# Tuning a nanobody against a DUF192 domain

A tryptophan sits on a strand near the N-terminus of our target, a DUF192 domain-containing protein from Acidimicrobiales. Its broad ring offers a binder both an oily surface and a hydrogen-bond donor.

Target sequence: MALVPWLVRNGDVLASVETAATHRERRRGLIGRDPLDGVLRMRARSVHTFGMRVPIDVVTCVPTGASGYRVARVLTVVPRRVTRPSLTASVVFEAEAGSFRRWDVRAGDRLEVRGDD

Starting nanobody: EVQLVESGGGLVQPGGSLRLSCAASDYTFSIRITGWYRQAPGKGREFVAAIDRSGNTLYADSVKGRFTISRDNSKNTVYLQMNSLRAEDTAVYYCAASTYDSPKFSYWGQGTQVTVSS

Backbone model:
């Protein structure tokens, strides 16, 4: 039983959140991980997919408070790419390809991470 | 198609305990998140707790520390252990599931009544 934060939109529970807190974790992102049930959060202004075998979904966010975020971009990133760094979006959520589209996450959405103490 | 059946509701005194069960047709591959919601008379449906396939949990502030959600994959069942029950916990409790294909909870059980009364 793990106490982890969860990504929520307007009261809708979307996914559990794993945080890449160390420099190594942020560099690797989803590389070499078993399938992820939730989303991976990291402090980053861009992401790369060198080392990935499959596409991933990426949501870049501007922090809007202690636990709030505004979605700046929603992307599906194929392997062996790097995204353009953002001046304002400093947090990234990564997930299995298709996840954010299935959840209808769009630019401009307001997200909350609950349980982030 | 996912089918959910709740059980374990009943009448209990304040301070007592109940364990609710949510049996599902398949928790292994189609269900992403299982959650519990409740609805008291005259009120809207309120989130209670959720658990994902990895065992990560989320609780509403009103139940944190008193309720525990857990999962037994061998029985395709999710449980809600409710301790230190209070009158305000009185409600119909619903099990709900989100699948791989769903943006939110799309499958709901029939509900089980929990009544906390002296």
């Amino acid at each position: 039983m793990a106490l982890v934060p969860w990504l929520v939109r307007n009261g809708d529970v979307l996914a559990s959140v794993e945080t890449a807190a160390t420099h190594r974790e942020r560099r690797r992102g989803l590389i070499g991980r078993d399938p992820l049930d939730g989303v991976l959060r990291m402090r980053a202004r861009s992401v790369h997919t060198f080392g990935m075998r499959v596409p991933i979904d990426v949501v870049t966010c501007v922090p809007t408070g202690a636990s709030g975020y505004r979605v700046a971009r929603v992307l599906t990133v194929v392997p062996r790419r790097v995204t353009r760094p953002s001046l304002t979006a400093s947090v990234v959520f990564e997930a299995e390809a298709g996840s954010f589209r299935r959840w209808d996450v769009r630019a401009g959405d307001r997200l909350e991470v609950r349980g982030d103490d | 198609e996912v089918q959910l059946v709740e059980s374990g509701g009943g009448l209990v005194q304040p301070g007592g305990s109940l364990r609710l069960s949510c049996a599902a047709s398949d928790y292994t591959f189609s269900i992403r998140i299982t959650g519990w919601y409740r609805q008291a008379p005259g009120k809207g449906r309120e989130f209670v707790a959720a658990i994902d396939r990895s065992g990560n949990t989320l609780y509403a502030d009103s139940v944190k520390g008193r309720f525990t959600i857990s999962r037994d994959n061998s029985k395709n069942t999710v449980y809600l252990q409710m301790n230190s029950l209070r009158a305000e916990d009185t409600a119909v409790y619903y099990c709900a599931a989100s699948t791989y294909d769903s943006p939110k909870f799309s499958y709901w059980g029939q509900g089980t009544q929990v009544t906390v009364s002296s």

Both chains are numbered sequentially, without an antibody numbering scheme. The structures and outcomes here are computed rather than measured, and real binding may differ.

The nanobody starts with CDR2 lying over that tryptophan, W6, while CDR1 and CDR3 reach the target's helical W103. Each mutant is compared with the parent, the best design so far.

## 1. N56L

N56L, in CDR2, is predicted to impair binding severely. The asparagine rests against target V4, W6 and S16 and hydrogen-bonds to S16. With leucine, the complex can no longer be modelled with confidence. Leucine is similar in size but cannot make that bond, so the polar amide probably matters.

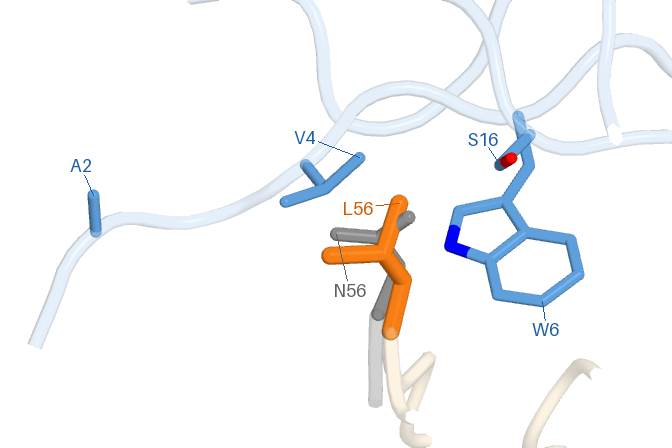
N56L beside target A2, V4, W6 and S16, with the old side chain in gray, the new one in orange and target residues in blue. The close-ups each come from a single predicted structure, whose polar contacts are dashed; only those that persist from model to model count as bonds in the text.

## 2. G55N

G55N leaves predicted binding essentially unchanged. This CDR2 glycine only grazes target M1 and A2, and asparagine only grazes A2. The added side chain seems to find little to work with, and the parent stays.

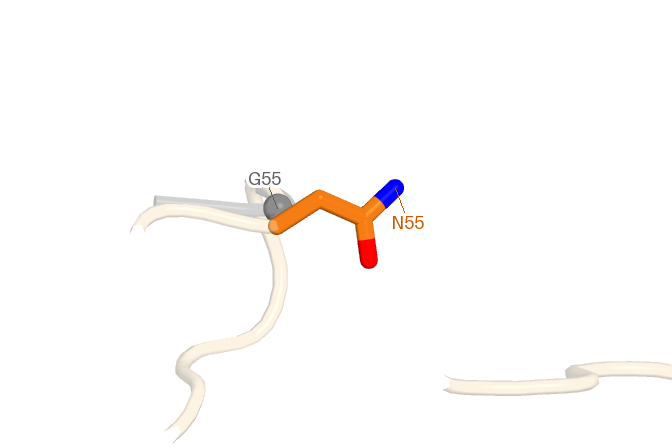
G55N, with no target residue near enough to be drawn.

## 3. L58Y

With L58Y, also in CDR2, the modelled interface holds steady. Leucine leans on target W6, and tyrosine keeps that contact while reaching V8, V13 and R114. Touching more of the target brings no clear benefit here, so leucine remains.

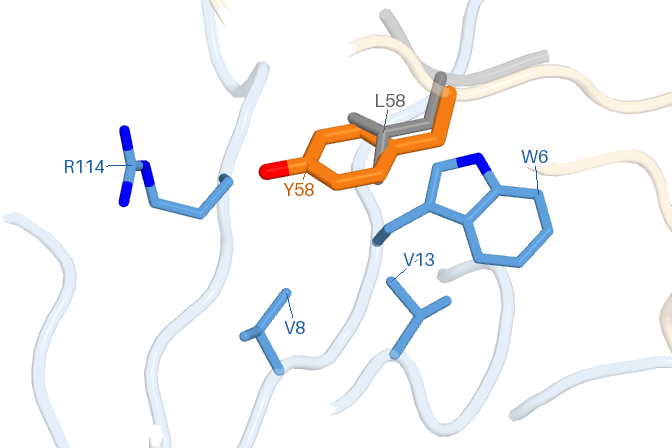
L58Y with target W6, V8, V13 and R114.

## 4. S98K

S98K, in CDR3, is predicted to boost binding. Serine has no consistent contact with the target, whereas lysine forms a salt bridge with target D12 and a hydrogen bond to the backbone of V13. Its long, positively charged side chain appears to reach partners that serine cannot. This mutant becomes the parent.

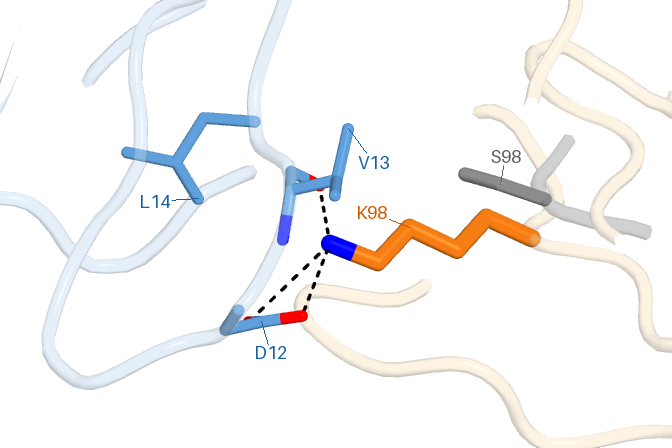
S98K with target D12, V13 and L14.

## 5. Y59V

The modelled interface improves greatly with Y59V in CDR2. Both side chains sit against target L3, and the new contacts arise elsewhere. Binder I33 meets target V13, while binder T57 meets M1 and forms a backbone-to-backbone hydrogen bond with A2. The smaller valine may let CDR2 settle closer to the target's N-terminus. It joins K98 in the parent.

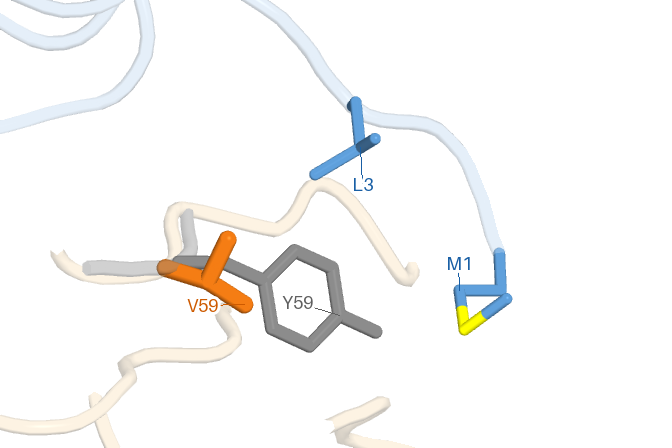
Y59V with target M1 and L3.

## 6. F105Y

F105Y is predicted to diminish binding. The CDR3 phenylalanine presses on target V13, but tyrosine only brushes D12 and V13. Its extra hydroxyl may keep the ring from seating against the nonpolar valine. Phenylalanine stays.

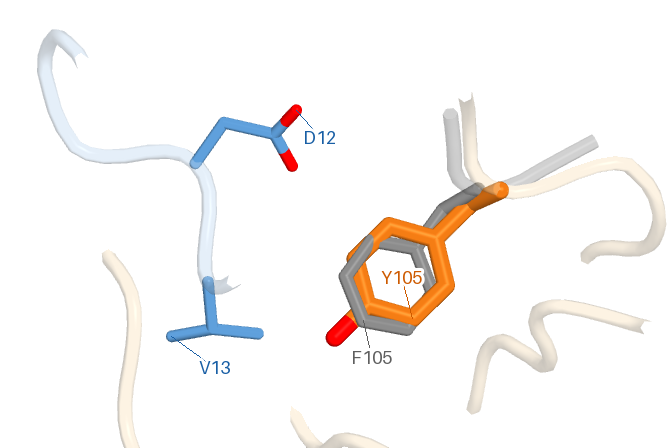
F105Y with target D12 and V13.

## 7. S54K

The modelled interface deteriorates with S54K in CDR2. Serine nestles against target D37 and hydrogen-bonds to it through its backbone. Lysine might seem a natural partner for an aspartate, yet it merely skims L36, and binder D52 and R53 lose their contacts with D37 too. The longer side chain probably disturbs a close fit.

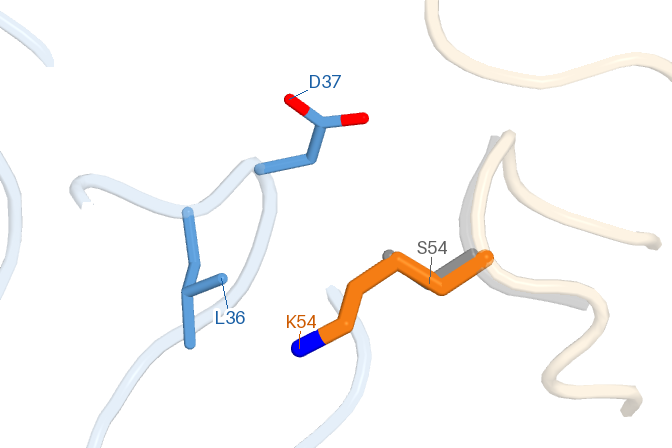
S54K with target L36 and D37.

## 8. K98Y

K98Y is predicted to impair binding sharply. Tyrosine lies against target V13 but gives up both the salt bridge to D12 and the hydrogen bond to the V13 backbone. An aromatic contact appears to be a poor substitute for those polar links.

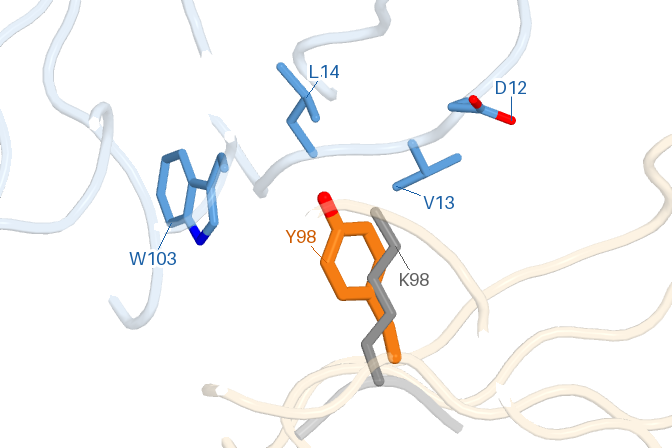
K98Y with target D12, V13, L14 and W103.

## 9. I33F

With I33F in CDR1, the modelled interface deteriorates badly. Isoleucine touches target W6 and V13, while phenylalanine keeps W6 but trades V13 for A15 and D37. Binder R32 leaves target L14 and W103 for D37 and a salt bridge with E96, and binder N56 loses its hydrogen bond to S16. The ring is probably too bulky to fit without displacing its neighbors.

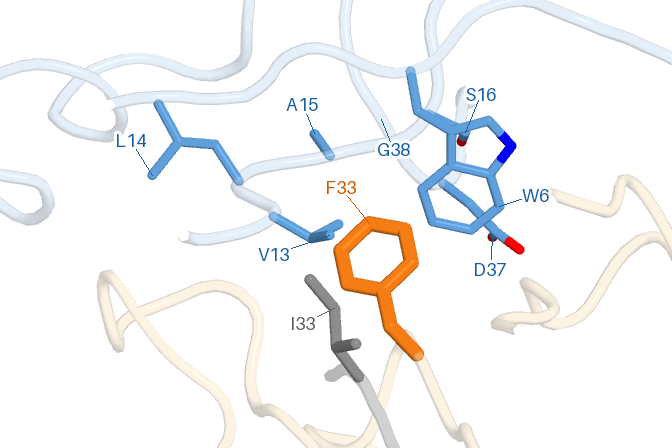
I33F with target W6, V13, L14, A15, S16, D37 and G38.

## 10. K98L

K98L is predicted to diminish binding. Leucine makes only glancing contact with target V13 and neither of lysine's polar bonds. Serine, tyrosine and leucine all trail lysine here, which suggests that the position needs both reach and positive charge.

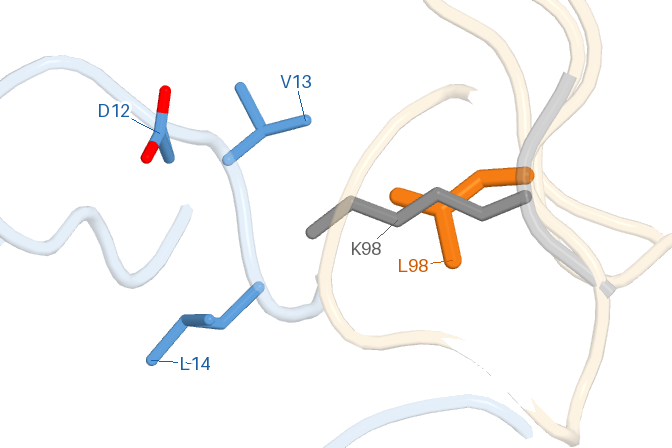
K98L with target D12, V13 and L14.

## 11. D52N

D52N, in CDR2, is predicted to impair binding heavily. The aspartate lies near target D37, so removing its charge might be expected to relieve repulsion. Asparagine even keeps the contacts with target W6 and D37 and the hydrogen bond to S16. However, binder N56 loses its hold on S16, and binder T57 leaves M1. The aspartate may help organize the loop, though its own contacts do not explain the loss.

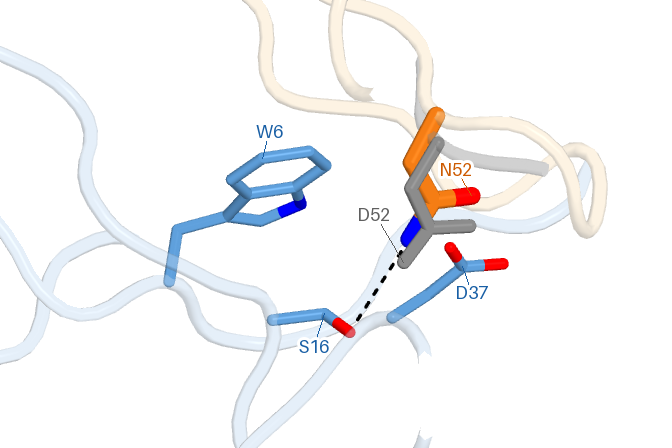
D52N with target W6, S16 and D37.

## 12. Y100H

The modelled interface deteriorates with Y100H in CDR3. Tyrosine hydrogen-bonds to target R102 through its backbone. Histidine touches target S99 and R102 and hydrogen-bonds to R102 and, through its backbone, W103. Binder R53 also gains a salt bridge with D37. But binder I33 and F105 both come away from target V13, which may cost more than the new bonds supply.

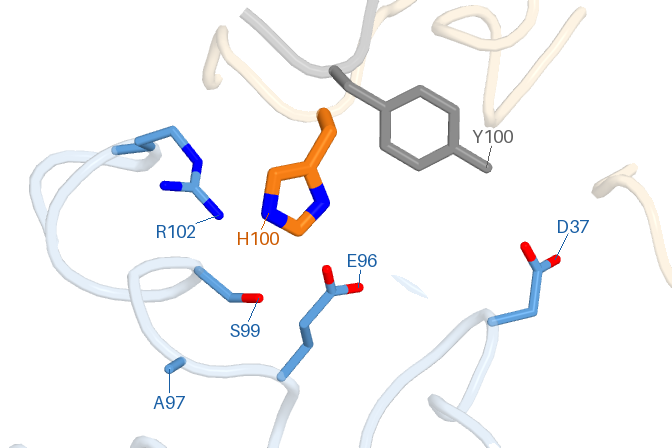
Y100H with target D37, E96, A97, S99 and R102.

## 13. S54N

S54N is predicted to impair binding. Asparagine loses the backbone hydrogen bond to target D37 and hardly reaches that residue. As with lysine, binder D52 and R53 also lose touch with it. Even a modestly larger polar side chain seems to fit poorly.

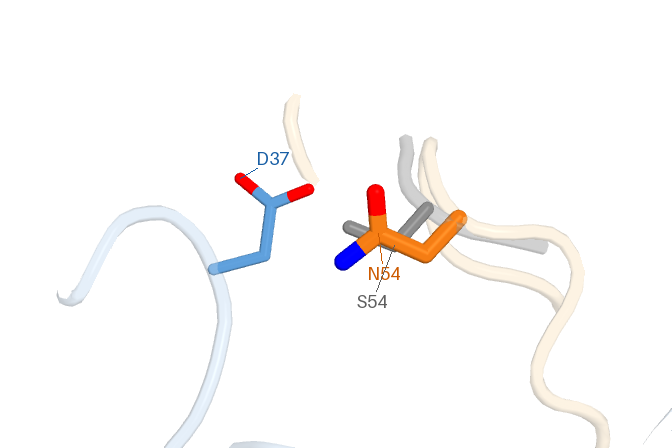
S54N with target D37.

## 14. S54Y

S54Y is predicted to diminish binding. Tyrosine rests on target D37, as do binder R53 and Y100, and R53 gains a salt bridge to it. Yet positions 53 and 54 lose their backbone hydrogen bonds to D37, and binder D52 loses its packing there. All three larger replacements break the same links, suggesting that serine's small size allows the close approach.

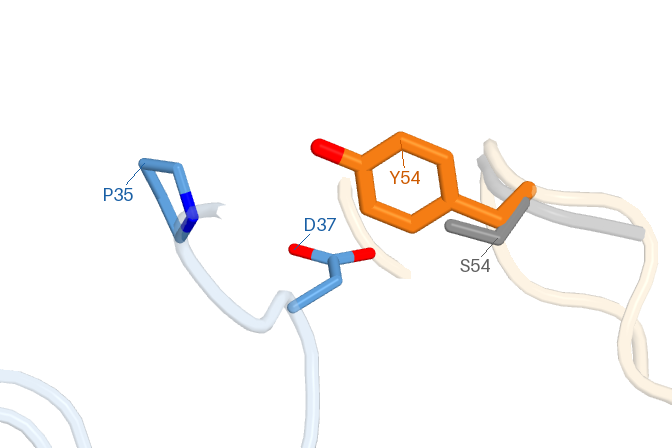
S54Y with target P35 and D37.

## 15. T57A

The modelled interface improves with T57A in CDR2. Alanine gives up threonine's contact with target M1 and its side-chain hydrogen bond to A2, and binder R53 loses its backbone bond to D37. The hydrogen bonds from position 57's backbone to target A2, V4 and W6 all persist. These contacts do not explain the gain, though a smaller side chain may ease the backbone pairing. A57 is carried forward.

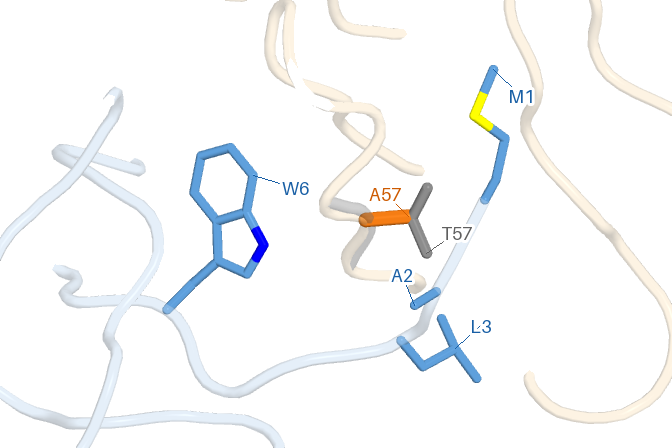
T57A with target M1, A2, L3 and W6.

## 16. G55K

G55K makes no real difference to predicted binding. In the current parent, glycine forms a backbone-to-backbone hydrogen bond with target A2, and lysine preserves it. Binder R53 regains its bond to D37 and framework T68 touches target M1, without a net benefit. As with asparagine, the side chain seems incidental, and glycine stays.

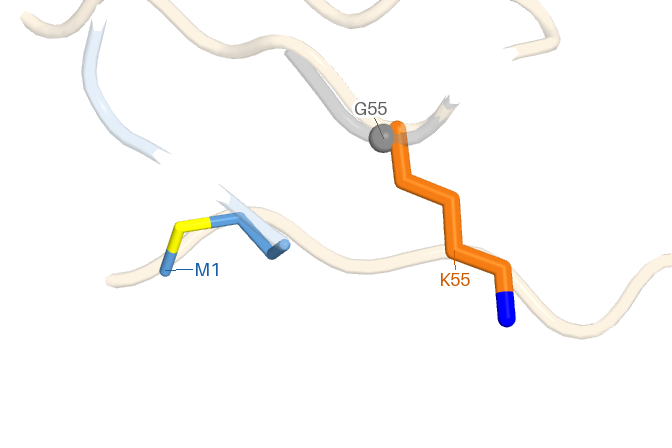
G55K with target M1.

## 17. R32D

R32D, in CDR1, is predicted to impair binding. Arginine hydrogen-bonds to the backbone of target L14 and lies against W103. Aspartate is shorter, cannot donate that bond and scarcely reaches W103. Binder K98 also loses its salt bridge with target D12. Both length and charge could contribute, and arginine is retained.

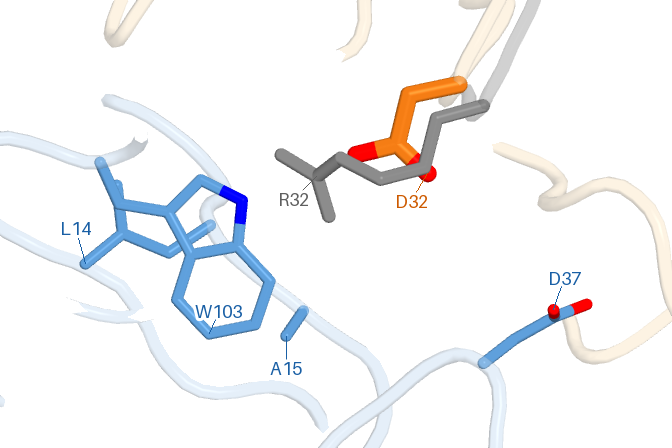
R32D with target L14, A15, D37 and W103.

## What this target wants

The best design is T57A/Y59V/S98K. It is predicted to bind far better than the starting nanobody, with a confidently modelled interface.

Final nanobody: EVQLVESGGGLVQPGGSLRLSCAASDYTFSIRITGWYRQAPGKGREFVAAIDRSGNALVADSVKGRFTISRDNSKNTVYLQMNSLRAEDTAVYYCAAKTYDSPKFSYWGQGTQVTVSS

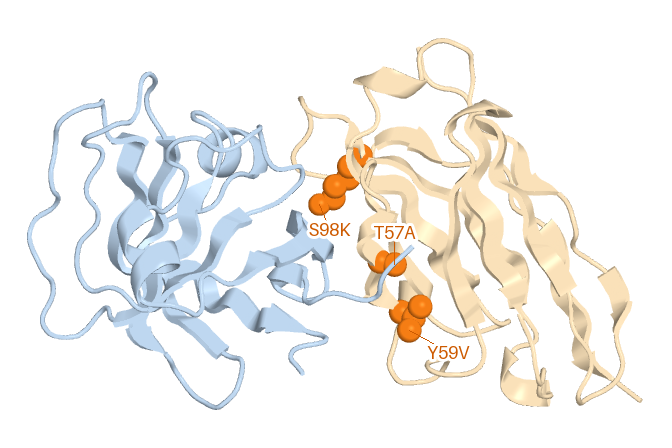
The final complex, with the target in pale blue, the binder in pale orange and the side chains that differ from the start as orange spheres.

The predictions favor a CDR2 whose backbone pairs with the target's N-terminal stretch, with a small alanine at binder position 57 and a compact valine at 59 against target L3. They also favor binder D52 and N56 as hydrogen-bond partners for target S16, and a small serine at 54 beside target D37. Positions 55 and 58 tolerate the replacements tried, without gaining from them.

Around target W6 and V13, the preference is for closely fitting nonpolar side chains, with binder I33 touching both and F105 on V13. Long, positive side chains are favored nearby: binder K98 for target D12 and the V13 backbone, and R32 for the L14 backbone and W103. Tyrosine is preferred to histidine at 100.

The predictions argue against extra bulk at 33 or 54, a hydroxyl on the ring at 105, leucine at 56, and losing the existing charge at 32, 52 or 98. Added contacts offer little when they displace the ones already holding the interface together.